# Reshaping a minibinder against a Bacillota glyoxalase-family protein

The target was a glyoxalase/fosfomycin resistance/dioxygenase domain-containing protein from Bacillota.

Target sequence: MLNPQLYLNGDCCKAIELYQKAFNATTDSIMYDPDKEPQKFVIHAEMHILGQRVMFSDYGGNKEHSSDSILELVATFDNETVLREAYQIMKDESTTITPIGPVFFSPCMVQFVDKFGVRWCFMV

Starting minibinder, 90 residues: SLSIPEKERMVEGAVAEILEKQGQDNVKDLFGEVYKRGMNAVQNNSEEAKRDGREILEAFAKHYRAFNKVAKVDDEEVNSRIEEIEKYVN

The predicted pose of the binder on its target:
């Protein structure tokens, strides 16, 4: 099994909250570093996003965001309505790569970098 | 800022919540994977990875101690791993 690990340099709690709302996702575990910002600096956390385990740590990463990342998380949605609802939540403070709409291989796709620097492709 | 006892209670609360959601065996497996990641990092040639690994292990040792306390166990594997962590962070 292959699982994404996101290194968010202090932003894990905010990202987990955003992803819980956007994907109606569940958080399985959060372990905080008690000697850093209390209850805000995550040594390890796990959640399931669209059935996929995604792992988090604040040990690593940087605040710089780039649209030329070589890694992209592809989220496949059952239908356009669910995709658009998730994107509506995710798009605040995001950077658009490909605006939402039909593409050659999907009736609805969007590519963007979210406010935490994570690159996404949502498609049907 | 939190006192030492307040930090300990916060860690115990987090461990108790994870134990409640997943059960003792699953939490032990989860903690084992975090431990292995930290141990691999402190043995890495990269100084950045070694530093992160020591910080992870230091914070994580507190979670292992909380696991024993909250689950009310004296787990041999957990105790052995706590001792191993101490070689890198003390």
């Amino acid at each position: 099994m292959l699982n994404p690990q996101l290194y968010l340099n202090g932003d894990c709690c905010k990202a987990i909250e955003l992803y819980q709302k956007a994907f109606n996702a569940t958080t399985d575990s959060i372990m905080y570093d008690p000697d850093k910002e209390p209850q805000k600096f995550v040594i390890h956390a796990e959640m399931h996003i669209l059935g996929q385990r995604v792992m988090f740590s604040d040990y690593g990463g940087n605040k710089e965001h780039s649209s030329d990342s070589i890694l992209e998380l592809v989220a496949t949605f059952d239908n356009e309505t669910v995709l658009r609802e998730a994107y509506q939540i995710m798009k605040d403070e995001s950077t658009t790569i490909t605006p939402i709409g039909p593409v050659f291989f999907s009736p609805c796709m969007v590519q963007f970098v979210d406010k935490f620097g994570v690159r996404w492709c949502f498609m049907v | 800022s939190l006192s030492i006892p307040e930090k300990e209670r916060m860690v115990e609360g987090a461990v108790a919540e994870i134990l409640e959601k997943q059960g003792q065996d699953n939490v032990k497996d989860l903690f084992g994977e975090v431990y292995k990641r930290g141990m691999n990092a402190v043995q890495n040639n990269s100084e950045e990875a070694k530093r992160d690994g020591r910080e992870i292990l230091e914070a994580f040792a507190k979670h292992y101690r909380a696991f024993n306390k909250v689950a009310k166990v004296d787990d041999e594997e957990v105790n052995s791993r706590i001792e191993e962590i101490e070689k890198y962070v003390n």

All structures here were computed, and every effect on binding is a prediction drawn from them, not a measurement.

## Helices 1 and 3 around the target's Pro34

The first mutant of the binder, Met10→Leu/Lys62→Glu, was less likely to bind than the start, by the model. Met10 in helix 1 had rested against the target's Pro34 and Pro38, while Lys62 in helix 3 had formed a salt bridge with the target's Asp35. Glutamate might repel that aspartate, but the mutant could not be placed reliably on the target, and neither replacement was tested alone.

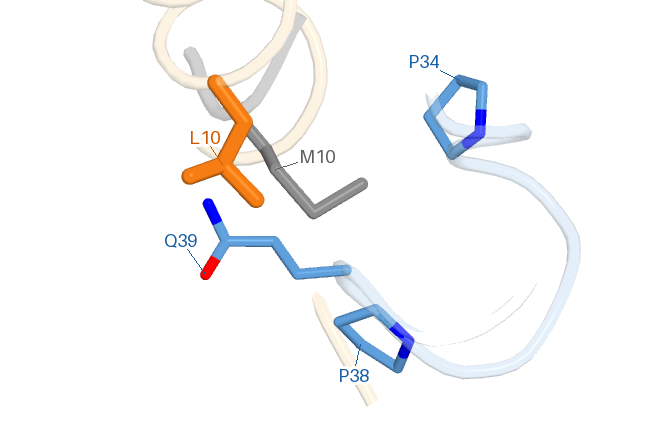
Met10→Leu beside Pro34, Pro38 and Gln39, with the old side chain in gray, the new one in orange and these target residues in blue. These views use one predicted model apiece and draw its polar contacts as dashes; a bond that most other predictions lack is treated as absent in the text.

His63→Ile, in helix 3, was expected to give a far weaker binder. The histidine had lain against the target's Met31, and no dependable arrangement of the complex emerged after its replacement. A nonpolar side chain that branches close to the backbone may fit this spot poorly.

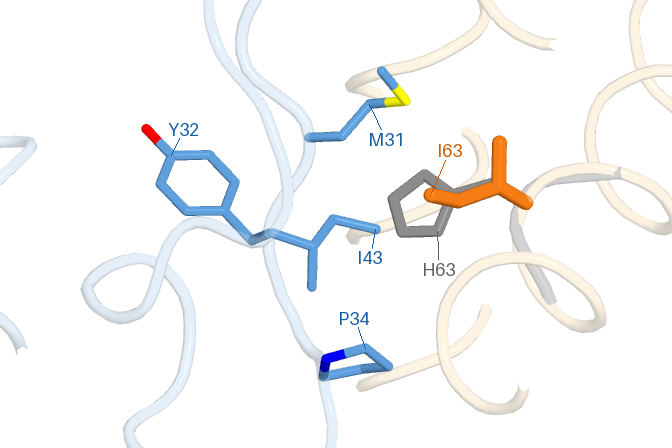
His63→Ile, overlaid on the earlier design's pose, near the target's Met31, Tyr32, Pro34 and Ile43.

Met10→Arg left the modelled likelihood of binding about where it had started. Arginine traded methionine's contacts with the target's Pro34 and Pro38 for a salt bridge to Glu37 in the same loop, perhaps an even exchange. The start remained the best design so far.

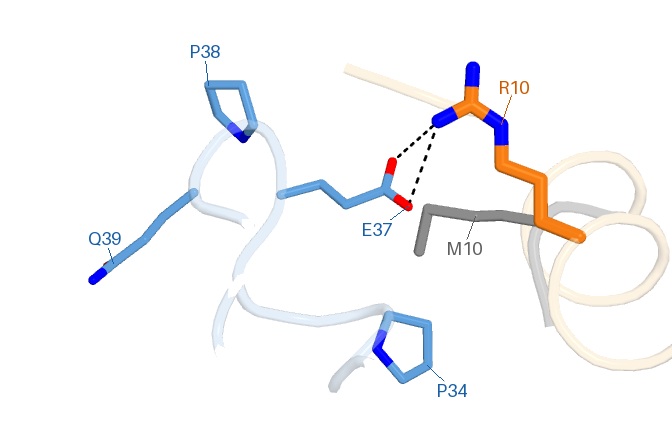
Met10→Arg next to the target's Pro34, Glu37, Pro38 and Gln39.

## Helix 3 at the target's Tyr59

With Asp52→Met, the design was more likely to bind, by the model, and became the best design so far. The aspartate had only grazed the target's Tyr59 and Gly60, whereas methionine settled against Tyr59. A flexible, nonpolar side chain probably suits that aromatic ring better than a short, charged one that prefers water.

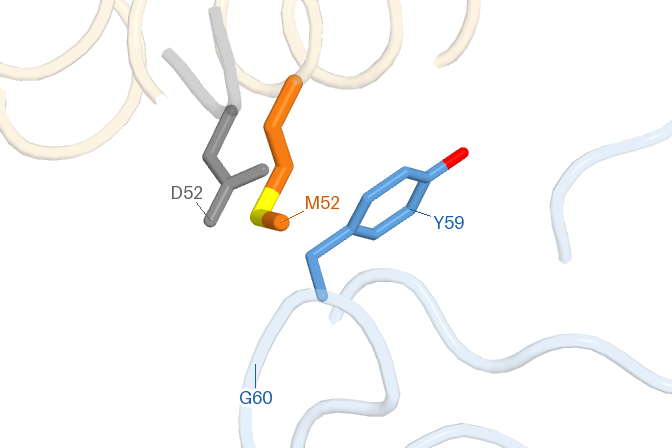
Asp52→Met with the target's Tyr59 and Gly60.

## Helices 2 and 3 across the target's strands and loop

Adding Asn26→Tyr/Lys62→Tyr was expected to make a far stronger binder, and both replacements were carried forward. In helix 2, Asn26 had lacked a consistent partner; Tyr26 leaned on the target's Ser29 and hydrogen-bonded to both Ser29 and Glu46. Tyr62 gave up lysine's salt bridge with the target's Asp35 and lay against Pro34 instead. Tyrosine offers both a hydroxyl for polar partners and a flat ring to set against proline, so either replacement could have driven the gain.

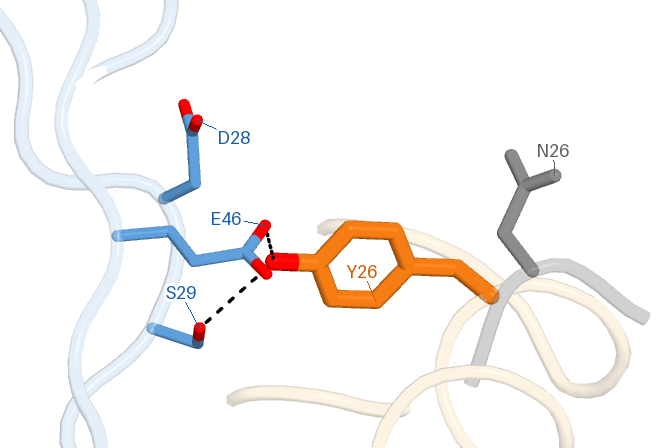
Asn26→Tyr facing the target's Asp28, Ser29 and Glu46.

Arg37→Asn, in helix 2, was about as likely to bind as the best design so far, by the model, and was not kept. Arginine had hydrogen-bonded to the target's His44, while the shorter asparagine found no lasting contact. That bond apparently contributed little.

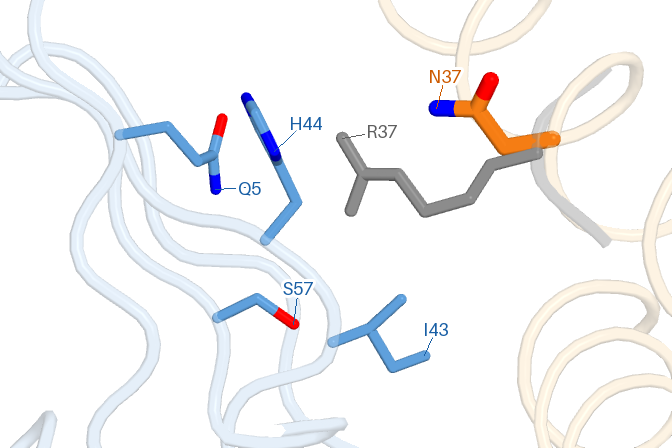
Arg37→Asn near the target's Gln5, Ile43, His44 and Ser57.

Tyr26→Arg/Tyr62→Arg yielded what was expected to be a weaker binder, so the tyrosines stayed. The arginines formed salt bridges with the target's Glu46 and Asp35, respectively, but the ring contacts with its Ser29 and Pro34 disappeared. Arg26 also came close to the target's positively charged Arg53. The new charge pairs seemingly could not make up for lost packing and possible repulsion.

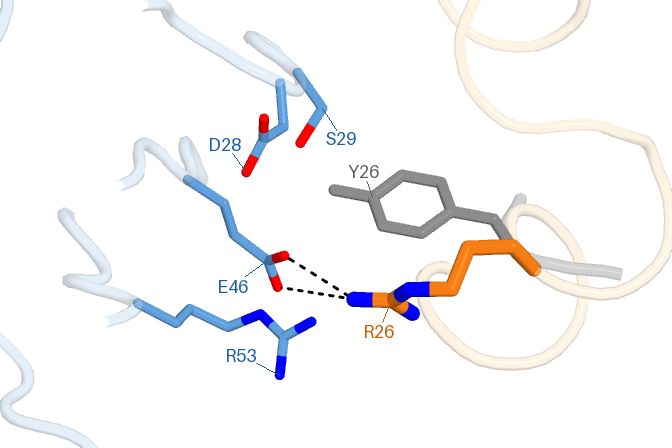
Tyr26→Arg among the target's Asp28, Ser29, Glu46 and Arg53.

Glu58→Arg/Phe60→Leu, both in helix 3, made binding more likely in the model and gave the new best design so far. Glu58 had held a negative charge near the target's Asp35, which Arg58 only brushed. Phe60 had pressed on the target's Met31, while the smaller Leu60 scarcely reached Met31 or Ile43. Relief of charge repulsion is a plausible explanation, although the two replacements were never separated.

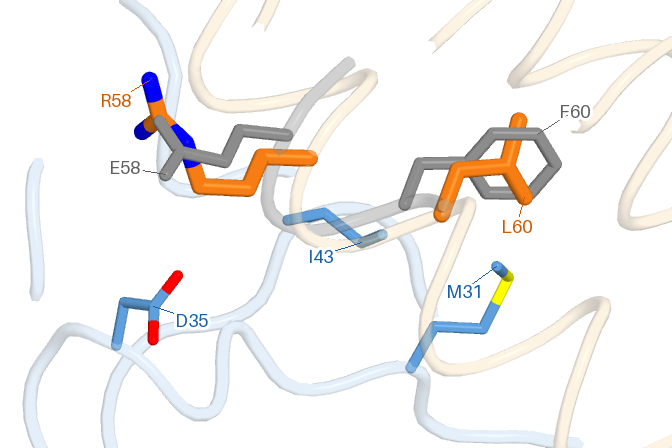
Phe60→Leu and Glu58→Arg with the target's Met31, Asp35 and Ile43.

## Packing along the target's Ser29 to Lys36

By the model, Val11→Phe/Leu30→Tyr was far less likely to bind. Val11 in helix 1 had touched the target's Pro34, and Leu30 in helix 2 had nestled among the target's Met31, His44 and Glu46. The mutant had no trustworthy bound structure to inspect. One or both aromatic rings may have been too bulky for spaces that smaller side chains had filled.

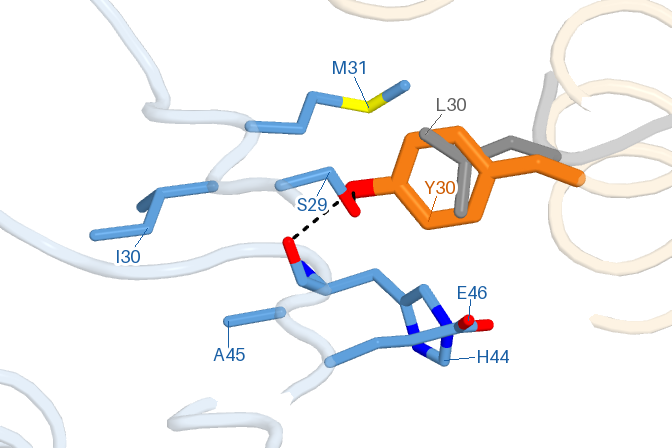
Leu30→Tyr amid target residues including Ser29, Met31, His44 and Glu46.

Glu55→Arg/Tyr62→His was expected to bind about equally well and was set aside. In helix 3, Glu55 had paired with the target's Lys36 but also sat near its negative Asp33. Arg55 kept contact with the target's Tyr59 and lay against Lys36, swapping one like-charge neighbor for another. His62 still met the target's Pro34, suggesting that another ring could serve there.

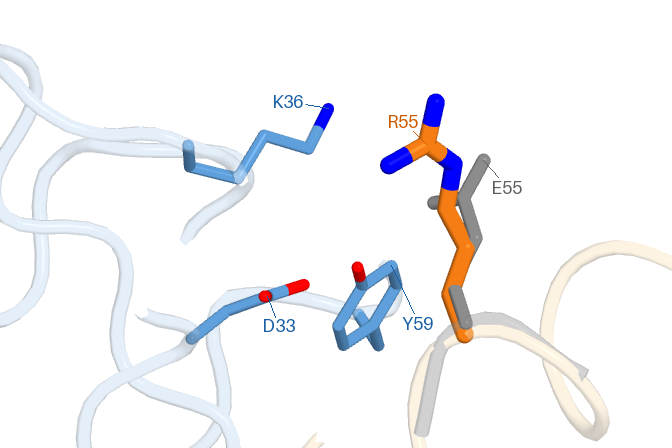
Glu55→Arg beside the target's Asp33, Lys36 and Tyr59.

For Ile18→Tyr/His63→Met, the prediction was a much weaker binder. Tyr18 in helix 1 kept isoleucine's contact with the target's Ser29 and added Met31, which Met63 also touched, as histidine had. Meanwhile, the binder's Tyr26 lost both its hydrogen bond and its packing with Ser29. The new ring may have crowded Tyr26, though losing a polar residue at position 63 could also have mattered.

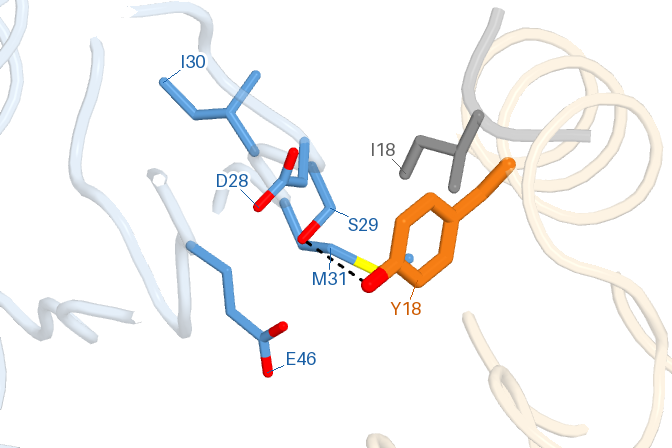
Ile18→Tyr alongside the target's Asp28 to Met31 and Glu46.

## Around the target's Asp28, Asp35 and Tyr59

Lys21→Leu/Arg58→Val made no real difference to the modelled chance of binding and was not adopted. In helix 1, Lys21 had skimmed the target's Thr27, whereas leucine rested on its Asp28. Val58, like arginine, hardly reached the target's Asp35. This fit the idea that position 58 did not need a positive charge.

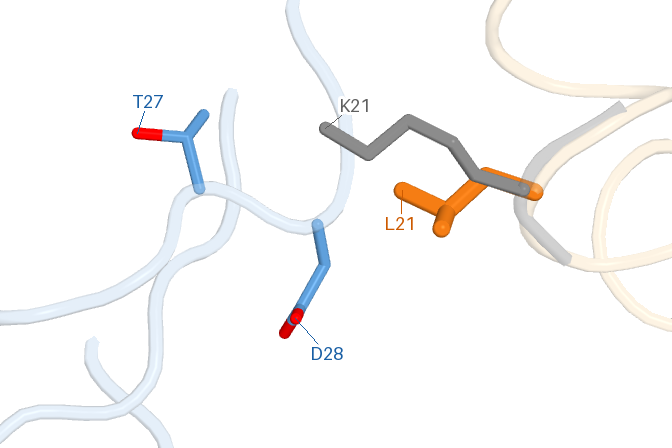
Lys21→Leu by the target's Thr27 and Asp28.

Ile56→Trp/Arg58→Lys was expected to be neither a stronger nor a weaker binder, leaving the best design so far in place. In helix 3, Trp56 extended isoleucine's contact with the target's Tyr59 to Ile43, and Lys58 formed the salt bridge with its Asp35 that arginine had not. Elsewhere, the binder's His63 gained a hydrogen bond to the target's backbone while Gln22 lost one. The added contacts did not explain the flat result.

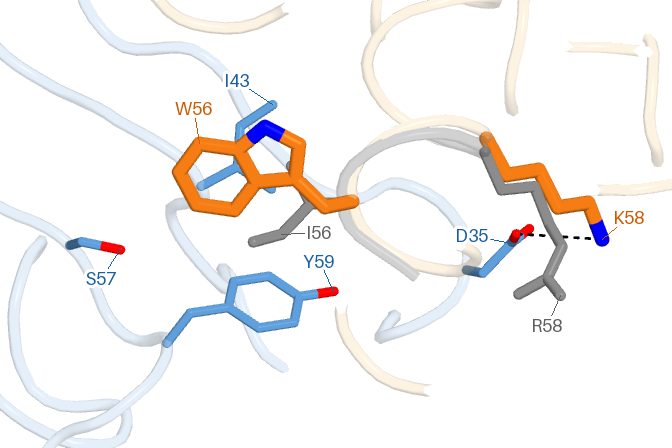
Ile56→Trp and Arg58→Lys with the target's Asp35, Ile43, Ser57 and Tyr59.

Lys7→Val/Arg37→Tyr made binding less likely, by the model. Val7 in helix 1 stayed against the target's Pro34 but could not reproduce lysine's salt bridge to Asp35. Tyr37 only glanced off the target's Tyr7 and Tyr59, where arginine in this design had hydrogen-bonded to the backbone of its Ile43. Since Arg37 had been dispensable earlier, the lost salt bridge is a reasonable suspect, but a poorly fitting tyrosine cannot be excluded.

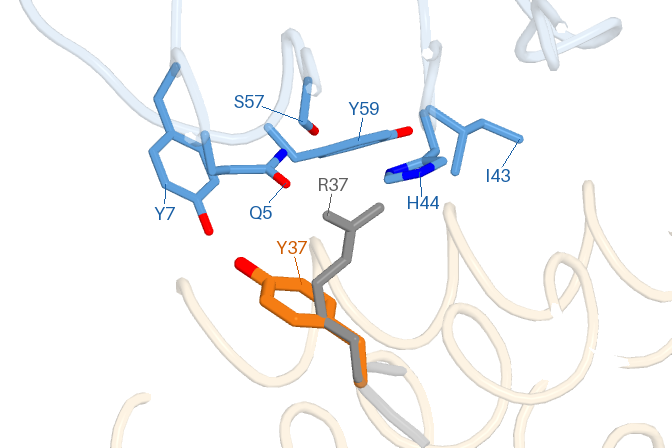
Arg37→Tyr near target residues including Tyr7, Ile43, His44 and Tyr59.

With Gln22→Lys in helix 1, expected binding strength held steady, and glutamine was retained. A hydrogen bond to the backbone of the target's Asp28 gave way to packing and a salt bridge with the same residue. The two ways of engaging it appeared comparable.

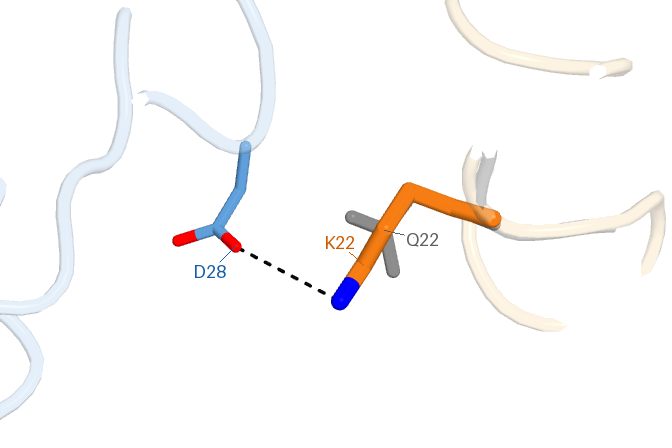
Gln22→Lys opposite the target's Asp28.

Gln22→Asn/Ile56→Tyr came out about as likely to bind in the model and was not carried forward. The shorter amide preserved the hydrogen bond to the target's Asp28 backbone. Tyr56, like tryptophan before it, reached the target's Ile43 as well as Tyr59, again with no evident benefit from the larger side chain.

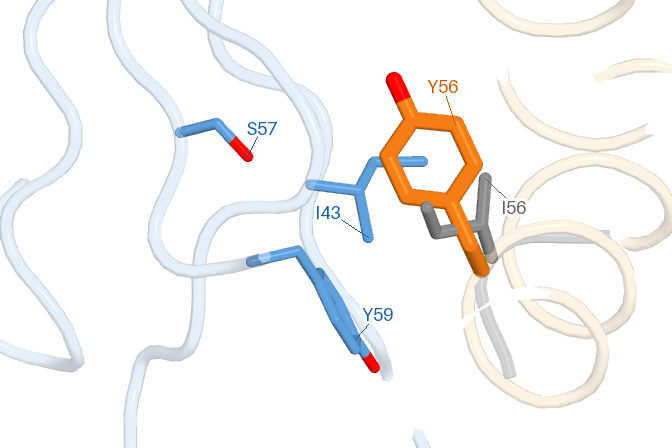
Ile56→Tyr next to the target's Ile43, Ser57 and Tyr59.

## Helices 1 and 3 at the target's Pro34 and Met31

Met10→Gln/His63→Asp was expected to be a binder of similar strength and did not displace the best design so far. Gln10 lost methionine's contact with the target's Pro34 and only just reached Glu37. Asp63 lay against the target's Met31, as histidine had, and the binder's Glu55 no longer sat close to the target's Asp33. Set beside the isoleucine and methionine mutants, this hinted that position 63 preferred a polar side chain.

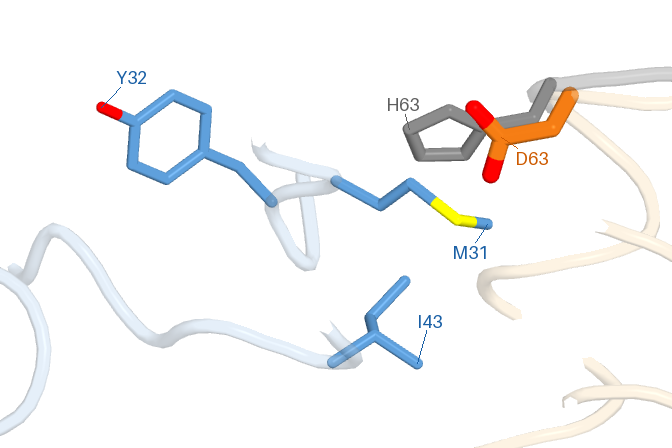
His63→Asp with the target's Met31, Tyr32 and Ile43.

## The whole interface

The best design overall carried Asn26→Tyr/Asp52→Met/Glu58→Arg/Phe60→Leu/Lys62→Tyr and was expected to be a far stronger binder than the start. Its interface was modelled with confidence.

Final sequence: SLSIPEKERMVEGAVAEILEKQGQDYVKDLFGEVYKRGMNAVQNNSEEAKRMGREILRALAYHYRAFNKVAKVDDEEVNSRIEEIEKYVN

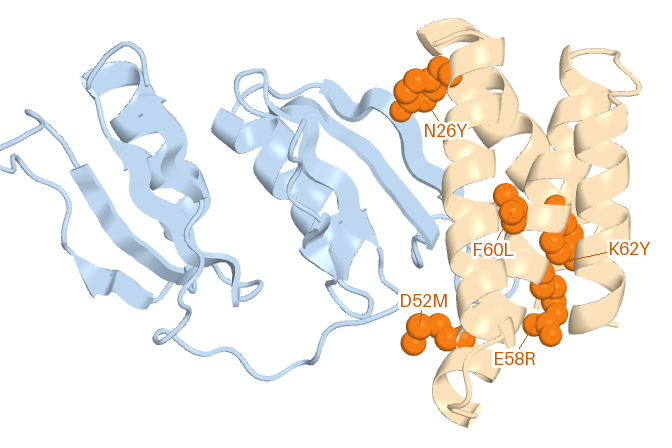
The final complex, with the target in pale blue, the binder in pale orange and side chains that differ from the start as orange spheres.

Against this target's strands, the predictions favored a binder with Tyr26 hydrogen-bonding to Ser29 and Glu46. Around it, the binder's nonpolar Ile18, Leu30, Phe31 and Val34 covered the target's Ser29, Met31 and His44, with histidine or perhaps another polar residue at binder position 63. On the target's loops, they favored Met52 against Tyr59, a ring at position 62 against Pro34, and Lys7 paired with Asp35. The support for positions 7, 26 and 62 came only from double mutants, while binder positions 10, 21, 22, 55 and 56 each tolerated some variation.

The clearest thing to avoid was isoleucine at binder position 63. With less certainty about individual replacements, the predictions also disfavored bulky rings at positions 11, 18 and 30, arginines in place of the two added tyrosines, and glutamate at 58 or 62, close to the target's Asp35.